# Substitutions in an antibody Fv modelled against a DUF4377 domain-containing protein

The target is a DUF4377 domain-containing protein from Bacteroidota.

Target sequence: MRKYLFSALLLALVAVVSCNKDKNLVKATVVDTGDLASGGCGYLLKLEGEDKPVRPSNLPTAYMHEGFKVKVKFDRDGGGEVCSIYPKYDFIEIIQLTIIKPDLD

Starting Fv, numbered sequentially along each chain: VH: EVQLQQSGAELVKPGASVKLSCKASGYDDDDSAIHWVKQRPGQGLEWIGLIFLVLDLTYYNEKFKTRATLTVDKSSSTAYMQLSSLTSEDSAVYYCAREGPLRNDSVVHVWGTGTTVTVSS VL: QIVLTQSPALMAASPGEKVTITCSVSSSLYGGSLHWYQQKSETSPKPWIYGASNLFSGVPIRFSGSGSGTSYSLTISSLEAEDAATYYCQQSYQLPTTFGGGTKLEIK

Backbone model:
Amino acid sequence: MRKYLFSALLLALVAVVSCNKDKNLVKATVVDTGDLASGGCGYLLKLEGEDKPVRPSNLPTAYMHEGFKVKVKFDRDGGGEVCSIYPKYDFIEIIQLTIIKPDLD
Amino acid sequence: EVQLQQSGAELVKPGASVKLSCKASGYDDDDSAIHWVKQRPGQGLEWIGLIFLVLDLTYYNEKFKTRATLTVDKSSSTAYMQLSSLTSEDSAVYYCAREGPLRNDSVVHVWGTGTTVTVSS
Amino acid sequence: QIVLTQSPALMAASPGEKVTITCSVSSSLYGGSLHWYQQKSETSPKPWIYGASNLFSGVPIRFSGSGSGTSYSLTISSLEAEDAATYYCQQSYQLPTTFGGGTKLEIK
Repeated sequence: MRKYLFSALLLALVAVVSCNKDKNLVKATVVDTGDLASGGCGYLLKLEGEDKPVRPSNLPTAYMHEGFKVKVKFDRDGGGEVCSIYPKYDFIEIIQLTIIKPDLD
Repeated sequence: EVQLQQSGAELVKPGASVKLSCKASGYDDDDSAIHWVKQRPGQGLEWIGLIFLVLDLTYYNEKFKTRATLTVDKSSSTAYMQLSSLTSEDSAVYYCAREGPLRNDSVVHVWGTGTTVTVSS
Repeated sequence: QIVLTQSPALMAASPGEKVTITCSVSSSLYGGSLHWYQQKSETSPKPWIYGASNLFSGVPIRFSGSGSGTSYSLTISSLEAEDAATYYCQQSYQLPTTFGGGTKLEIK
């Protein structure tokens, strides 16, 4: 009885701390579509499980490499924009990164 | 607080090489990048390249790619820049700068104090 | 590569004056990728404004940044003597990241 209660409380505390510290990071790949003057859309993120890419407003320069595998957290308070190289989408959503790190998995 | 300690001034002859160091200290993020920037006297800033401290992944400005080599010693959190075939045009202050993780929705930038390289015959 | 052209290269102004420094960019940027630095004589550059308009911690509120696309500016609403410095813009939109040539601001 006491071992189960203590283990359950410890697991609940670890689970709560893990959930609170689990930032719900999304796996993504950096896509270099070229600059706007060349008809491109800059650096985008292809989010895992989503067909439509997003534009990070604050991608650090160290991640500006085609194919860079990353894990991100972000806010969706940005607007959207039309991107000519993705004409089948209504718009490309602009996001603001709050976390970015290499995906080493 | 993160600080970047750069190596001391260098006096070298044309055609030689120099290896500059940049040691990161304090609370540092392992996924940070170190940039290298050149500033000639009375002139602006010119980006040389960057390296990740942990990943040993490098990007170079094409202008410097044949003469500059960026390396890292992960155990000491020290980045290095070697510049070869020096000319008088390489006389400059060389800065390292950390492009850190996102904090409060901003990229954290910390600059070293610079290393003066003087190339004289 | 993306070229940043700052104007003016050199200026002088009196304390209390409004000062505006411009940075023209050869390719349209997203505004989060344009930054400003302050450099005083014999010191390293200091981060000043990021994302076109956001002040770094400790930067006086008399400073502001604005702009989008190919045209950006740094404004000092009322110049103080301590603001004498060289100001650089930088783009981080693509590699190689590049800097403007600088604007040296002197006090009359």

Each reported effect rests on a computed assessment of a predicted interface, so neither structures nor outcomes are measured.

(1) The first design carries light Y30F/G32S/S92N/Y93I. Light Tyr30 in CDR-L1 packs against target Arg55 and light Tyr93 in CDR-L3 against target Asp35, while the other two sites only graze the target. The predicted outcome is a large improvement, and all four substitutions enter the running best. Light Phe30 now reaches target Leu36, Cys41, Arg55 and Glu81, and light Ile93 rests on target Leu36. Nonpolar cover for that leucine may help, although no substitution is tested alone.

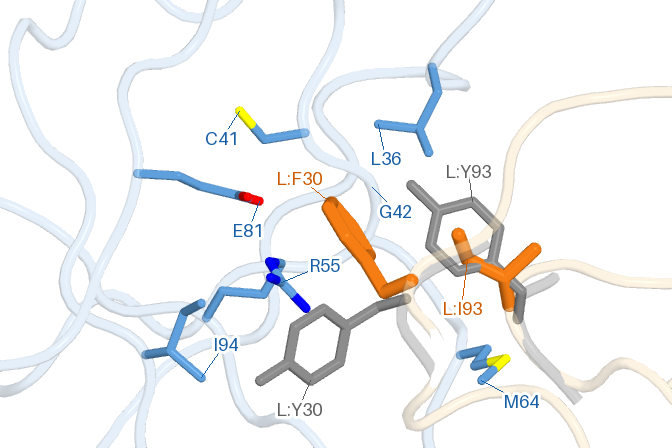
Light Y30F/Y93I near target Leu36, Cys41, Arg55 and Glu81, with old side chains gray, new ones orange and target residues blue. The close-ups each come from a single predicted structure, whose polar contacts are dashed; the text follows the consensus of the predictions, so the two can differ.

(2) Heavy L57I is combined with light S27R/N92K/L95F. Heavy Leu57 contacts target Phe68, light Leu95 contacts target Met64, and the other two sites make marginal contact. The prediction is a large regression from the running best, which is retained. Light Arg27 forms a salt bridge with target Asp35 and light Phe95 adds target Thr61, but heavy Ile57 loses target Phe68. The lost packing, or a charged light Lys92 beside target Met64, could outweigh the gains.

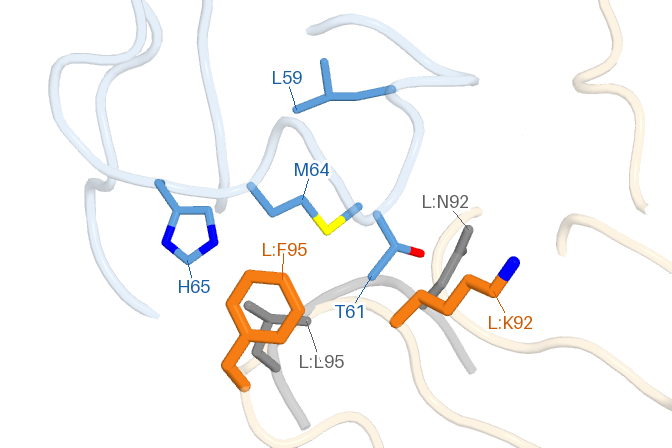
Light L95F/N92K with target Leu59, Thr61, Met64 and His65.

(3) This design combines heavy Y59F/S106D with light T97S. Heavy Tyr59 lies against target His65, heavy Ser106 against target Asn58, and light Thr97 just reaches target Thr61. Together the substitutions yield a much looser predicted binder and are discarded. The variant cannot be placed on the target with confidence, so its contacts offer no explanation.

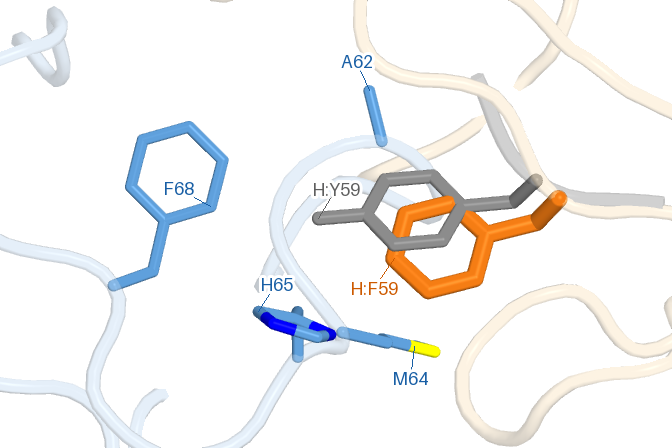
Heavy Y59F, laid onto the earlier design's pose, with target Ala62, Met64, His65 and Phe68.

(4) Heavy L102E changes a CDR-H3 leucine that packs against target Pro60, Leu97, Thr98, Ile99 and Ile100. The variant is predicted to bind far less tightly than the running best, and the leucine stays. Heavy Glu102 makes no stable contact. A carboxylate is costly to strip of water and probably gains little in return on this largely hydrophobic patch.

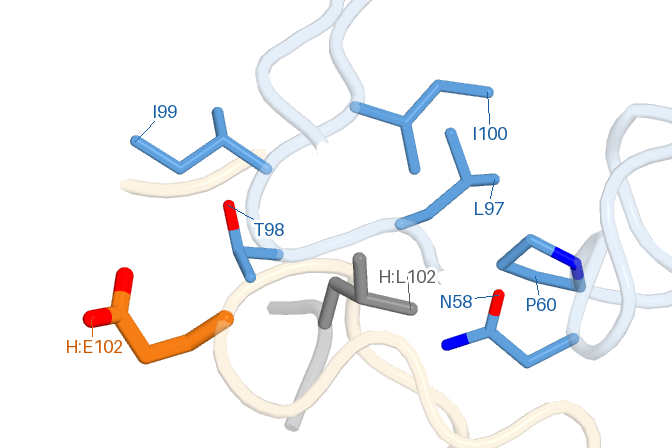
Heavy L102E with target Pro60 and the Leu97 to Ile100 strand.

(5) Light L29N replaces a CDR-L1 residue that only brushes target Leu36. Versus the running best, the variant is predicted to be much the weaker binder and is dropped. Light Asn29 actually packs against target Leu36, while heavy Asn104 and Ser106 lose contacts with target Gln96 and Asn58. The local contacts do not explain the loss, but the leucine may support the shape of its own loop.

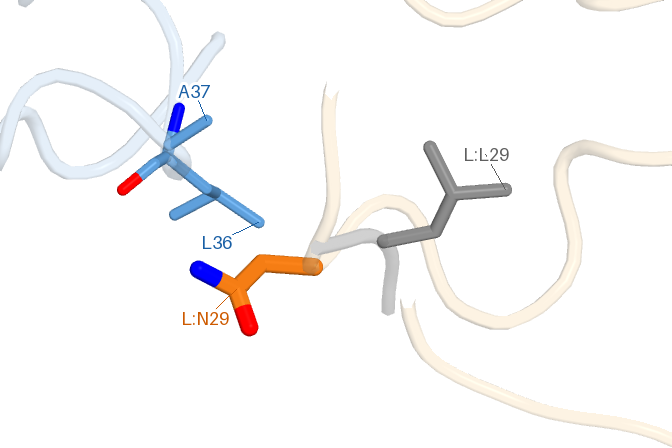
Light L29N with target Leu36 and Ala37.

(6) Light T97V exchanges a hydroxyl for a methyl group at a CDR-L3 position on the fringe of target Thr61. The predicted interaction is greatly strengthened, and this design becomes the running best. The contact made by light Val97 remains marginal. Elsewhere, heavy Phe52 gains target Pro102, and heavy Tyr59 packs against target Ala62 and hydrogen-bonds to its backbone, while heavy Glu99 loses its bond to that backbone. The benefit is probably indirect, perhaps through better seating of the neighbouring loops.

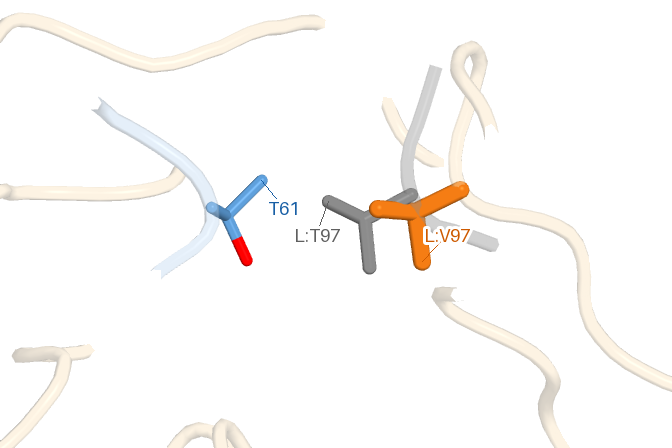
Light T97V beside target Thr61.

(7) Heavy L50F/L55F/L102K is paired with light F30W. Heavy Leu50 contacts target Thr61 and Ala62, heavy Leu55 contacts target Phe68 and Pro102, and heavy Leu102 covers its hydrophobic patch. Light Phe30 lies on target Cys41, Arg55 and Glu81. The predicted outcome for engagement is a large loss, and nothing is carried forward. The three new aromatic residues all find packing partners, but heavy Lys102 only skims the target. As with glutamate, charge at this position is a likely cause, though the added bulk elsewhere may contribute.

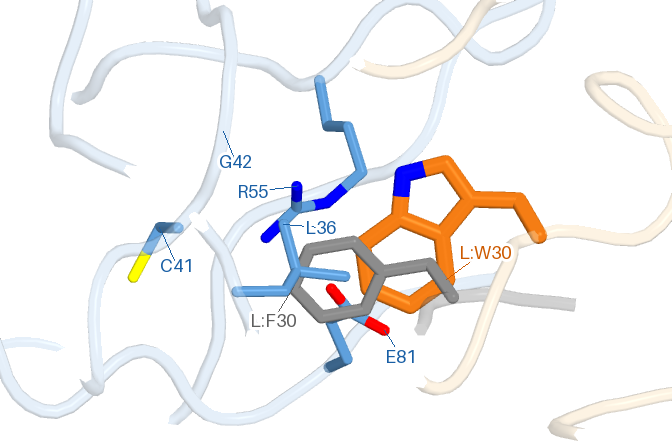
Light F30W with target Leu36, Cys41, Arg55 and Glu81.

(8) Heavy Y59A/N104G and light S32G shrink side chains in both chains. Heavy Tyr59 engages target Ala62 and His65, heavy Asn104 hydrogen-bonds to target Gln96, and light Ser32 grazes target Ser57. The prediction shows essentially no change, so the running best stands. Heavy Ala59 and Gly104 give up those interactions, but heavy Leu57 picks up target His65 and heavy Glu99 regains the target Ala62 backbone. This compensation may make the tyrosine dispensable here.

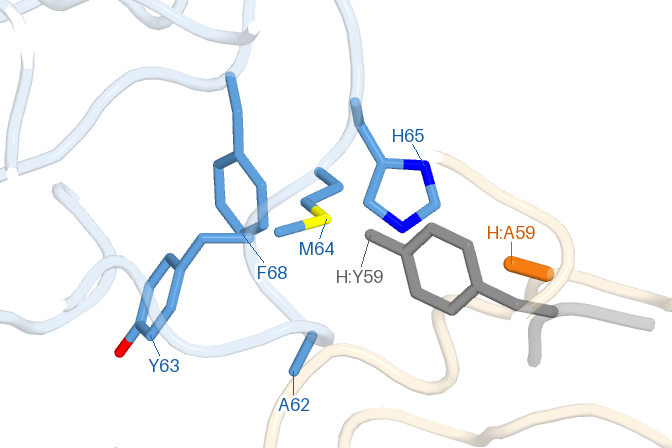
Heavy Y59A with target Ala62 to His65 and Phe68.

(9) Heavy H35L/Y59N is combined with light S27R/I93V. Heavy His35 packs against target Thr61, heavy Tyr59 against target Ala62 and His65, and both light residues against target Leu36. The set yields a looser predicted binder and is not kept. Heavy Asn59 hydrogen-bonds to target His65 and the Met64 backbone, and light Arg27 again pairs with target Asp35. However, heavy Leu35 loses target Thr61, light Val93 scarcely reaches target Leu36, and heavy Leu102 loses target Thr98 and Ile99. The new polar contacts apparently do not repay the lost packing.

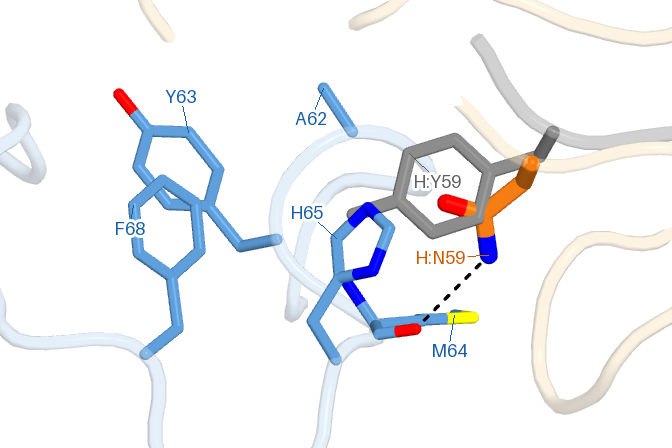
Heavy Y59N with target Ala62, Met64, His65 and Phe68.

(10) Light L29K alters the leucine at the edge of target Leu36. The variant is predicted to bind less tightly than the running best, which is unchanged. Light Lys29 has no persistent target contact. Both polar replacements at this site lower predicted binding, consistent with a structural role for the hydrophobic side chain.

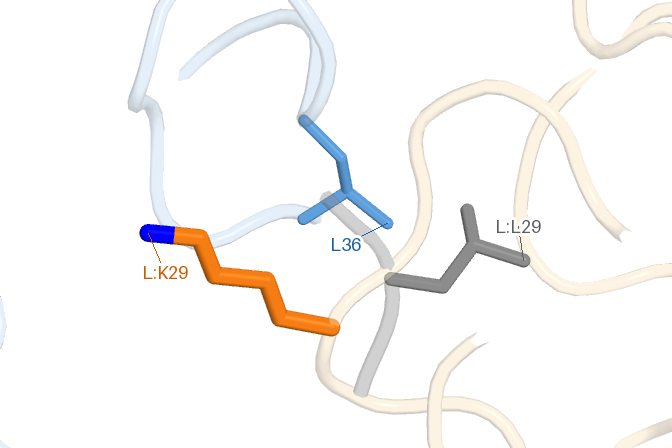
Light L29K near target Leu36.

(11) This design carries heavy Y59A/D105S/S106H and light I93T. Heavy Tyr59 engages target Ala62 and His65, and light Ile93 contacts target Leu36. Heavy Asp105 and Ser106 in CDR-H3 skim target Asn58 to Thr61. The variant is predicted to be weaker than the running best and is set aside. Heavy His106 packs against target Asn58 and Pro60, and light Thr93 keeps target Leu36, but heavy Ala59 and Ser105 lose contact and heavy Glu99 loses target Pro60. Since Y59A is tolerated in design 8, the other substitutions or a lack of compensation may be responsible.

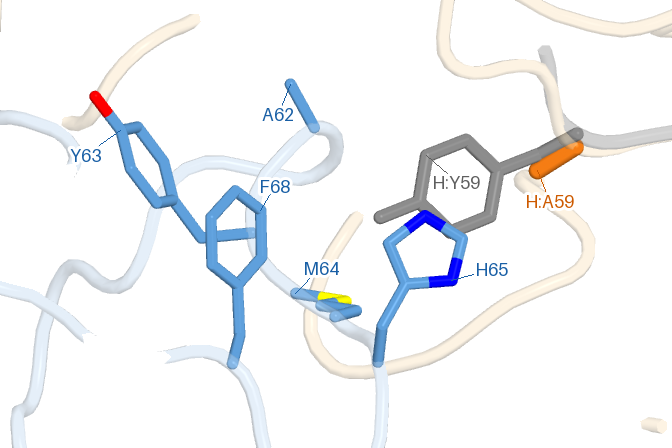
Heavy Y59A with target Ala62, Tyr63, His65 and Phe68.

(12) Heavy P101D replaces a CDR-H3 proline that has no stable target contact. The predicted interaction is greatly weakened, and the proline is retained. Heavy Asp101 makes no contact either, so the contacts do not account for the result. Proline restricts the backbone and may hold the adjacent heavy Leu102 in position, and the added charge could also be unfavorable.

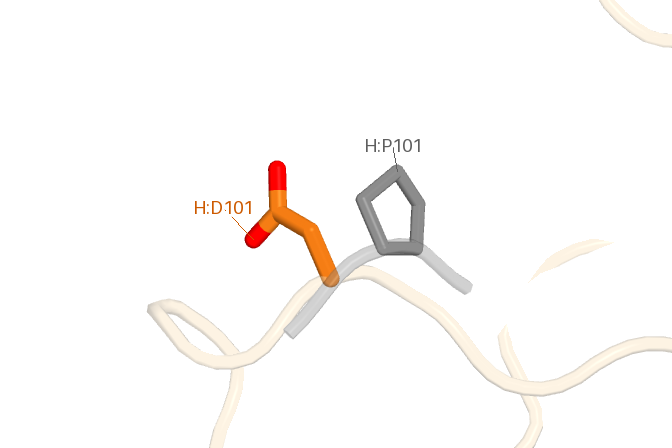
Heavy P101D, with no target residue close enough to be drawn.

(13) Heavy F52Y/L57F is joined by light N92M/Q94N. Heavy Phe52 in CDR-H2 contacts target Ala62, Tyr63, Phe68 and Pro102, and heavy Leu57 shares target Phe68. Light Asn92 grazes target Thr61 and Met64, while light Gln94 hydrogen-bonds to target Asp35 and the Leu36 backbone. The predicted outcome is a loss, and the running best stands. Light Asn94 preserves those bonds, but the pose shifts, leaving heavy Tyr52 and Phe57 on target Ala62 alone. The larger side chains may fit poorly around target Phe68.

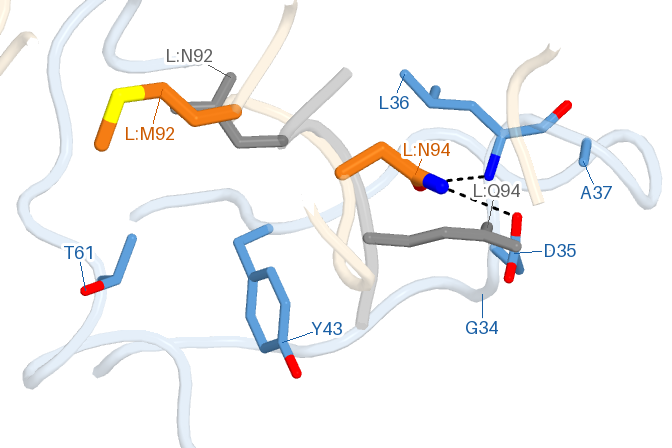
Light Q94N/N92M with target Asp35, Leu36, Tyr43 and Thr61.

(14) This design carries heavy S32Y/F52D/N104T/S106L. Heavy Phe52 packs around target Tyr63 and Phe68, heavy Asn104 bonds to target Gln96, and the two serines make little or no contact. The prediction is a large regression, and the design is discarded. The pose moves, and although heavy Tyr32 reaches target Pro60 and Tyr63, heavy Asp52 retains only target Ala62. Heavy Thr104 and Leu106 make no lasting contact, and heavy Leu50, Leu55 and Leu57 each lose packing. A charge within this nonpolar CDR-H2 cluster is a plausible cause.

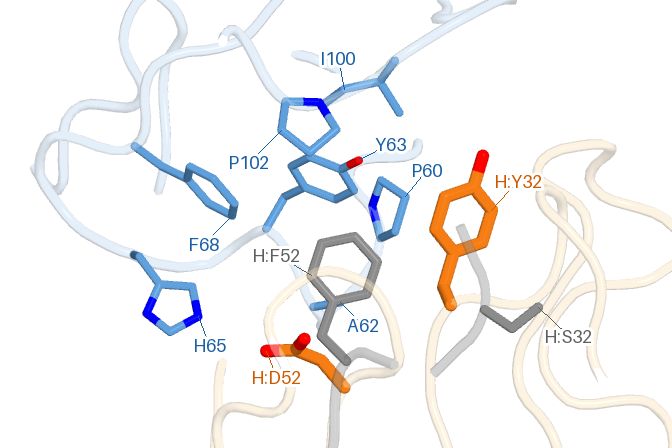
Heavy F52D/S32Y with target Pro60, Ala62, Tyr63, Phe68 and Pro102.

(15) Heavy L53P/V54L/N104F alters CDR-H2 and CDR-H3. Heavy Leu53 has no stable contact, heavy Val54 just reaches target Pro102, and heavy Asn104 bonds to target Gln96. The set yields a tighter predicted binder and becomes the running best. Heavy Leu54 packs against target Pro102, while heavy Pro53 and Phe104 make no steady contact. Heavy His35, Leu102 and Asp105 gain hydrogen bonds to target Thr61, Asn58 and Gln96, respectively, although heavy Phe52 loses target Phe68 and Pro102. Leucine's longer reach and a stiffer CDR-H2 may help, but their contributions are not separated.

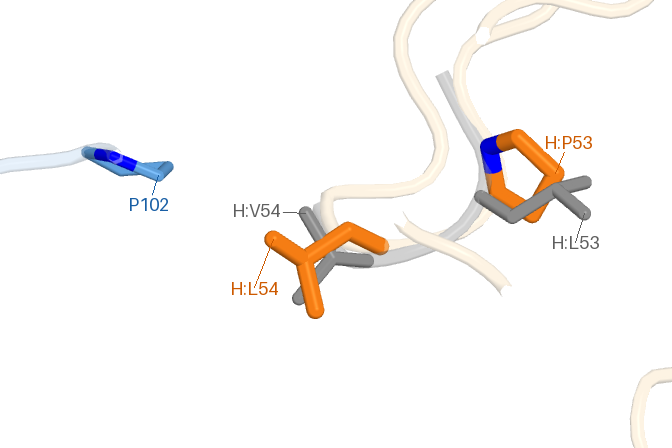
Heavy V54L/L53P beside target Pro102.

Design 15 is the best overall, with a confidently modelled interface and far stronger predicted binding than the starting Fv. It carries heavy L53P/V54L/N104F and light Y30F/G32S/S92N/Y93I/T97V.

Final sequence: VH: EVQLQQSGAELVKPGASVKLSCKASGYDDDDSAIHWVKQRPGQGLEWIGLIFPLLDLTYYNEKFKTRATLTVDKSSSTAYMQLSSLTSEDSAVYYCAREGPLRFDSVVHVWGTGTTVTVSS VL: QIVLTQSPALMAASPGEKVTITCSVSSSLFGSSLHWYQQKSETSPKPWIYGASNLFSGVPIRFSGSGSGTSYSLTISSLEAEDAATYYCQQNIQLPVTFGGGTKLEIK

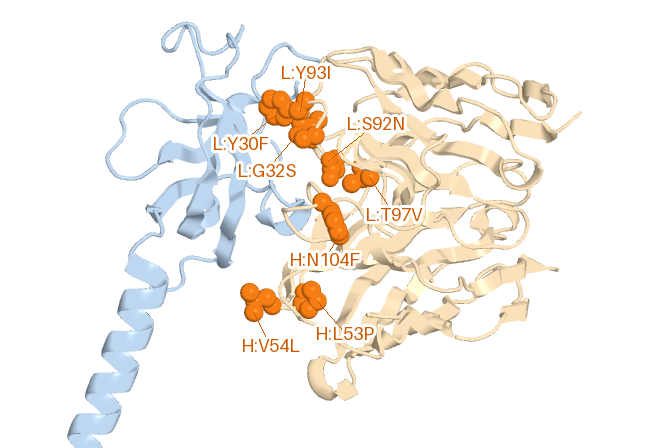
The final complex, with the target pale blue, the binder pale orange and side chains that differ from the start as orange spheres.

Against this target, the predictions favor nonpolar packing supported by hydrogen bonds. The clearest preference at the interface is for leucine at heavy 102, covering target Pro60 and Leu97 to Ile100. Heavy Phe52 and leucines at heavy 50, 54, 55 and 57 cover target Thr61 to Tyr63, Phe68 and Pro102. Light Phe30 lies on target Arg55 and Glu81, light Ile93 on target Leu36, and light Leu95 on target Met64. Polar side chains suit heavy His35 and Glu99, which bond to target Thr61, and light Gln94, which bonds to target Asp35. Heavy positions 59 and 104 appear more tolerant.

Single substitutions also show that heavy Pro101, light Leu29 and light Val97 matter to the predictions despite little or no target contact. The predictions disfavor charge at heavy 101 or 102 and polar residues at light 29. With less certainty, they disfavor a hydroxyl or charge at heavy 52, and trading established packing for a salt bridge to target Asp35.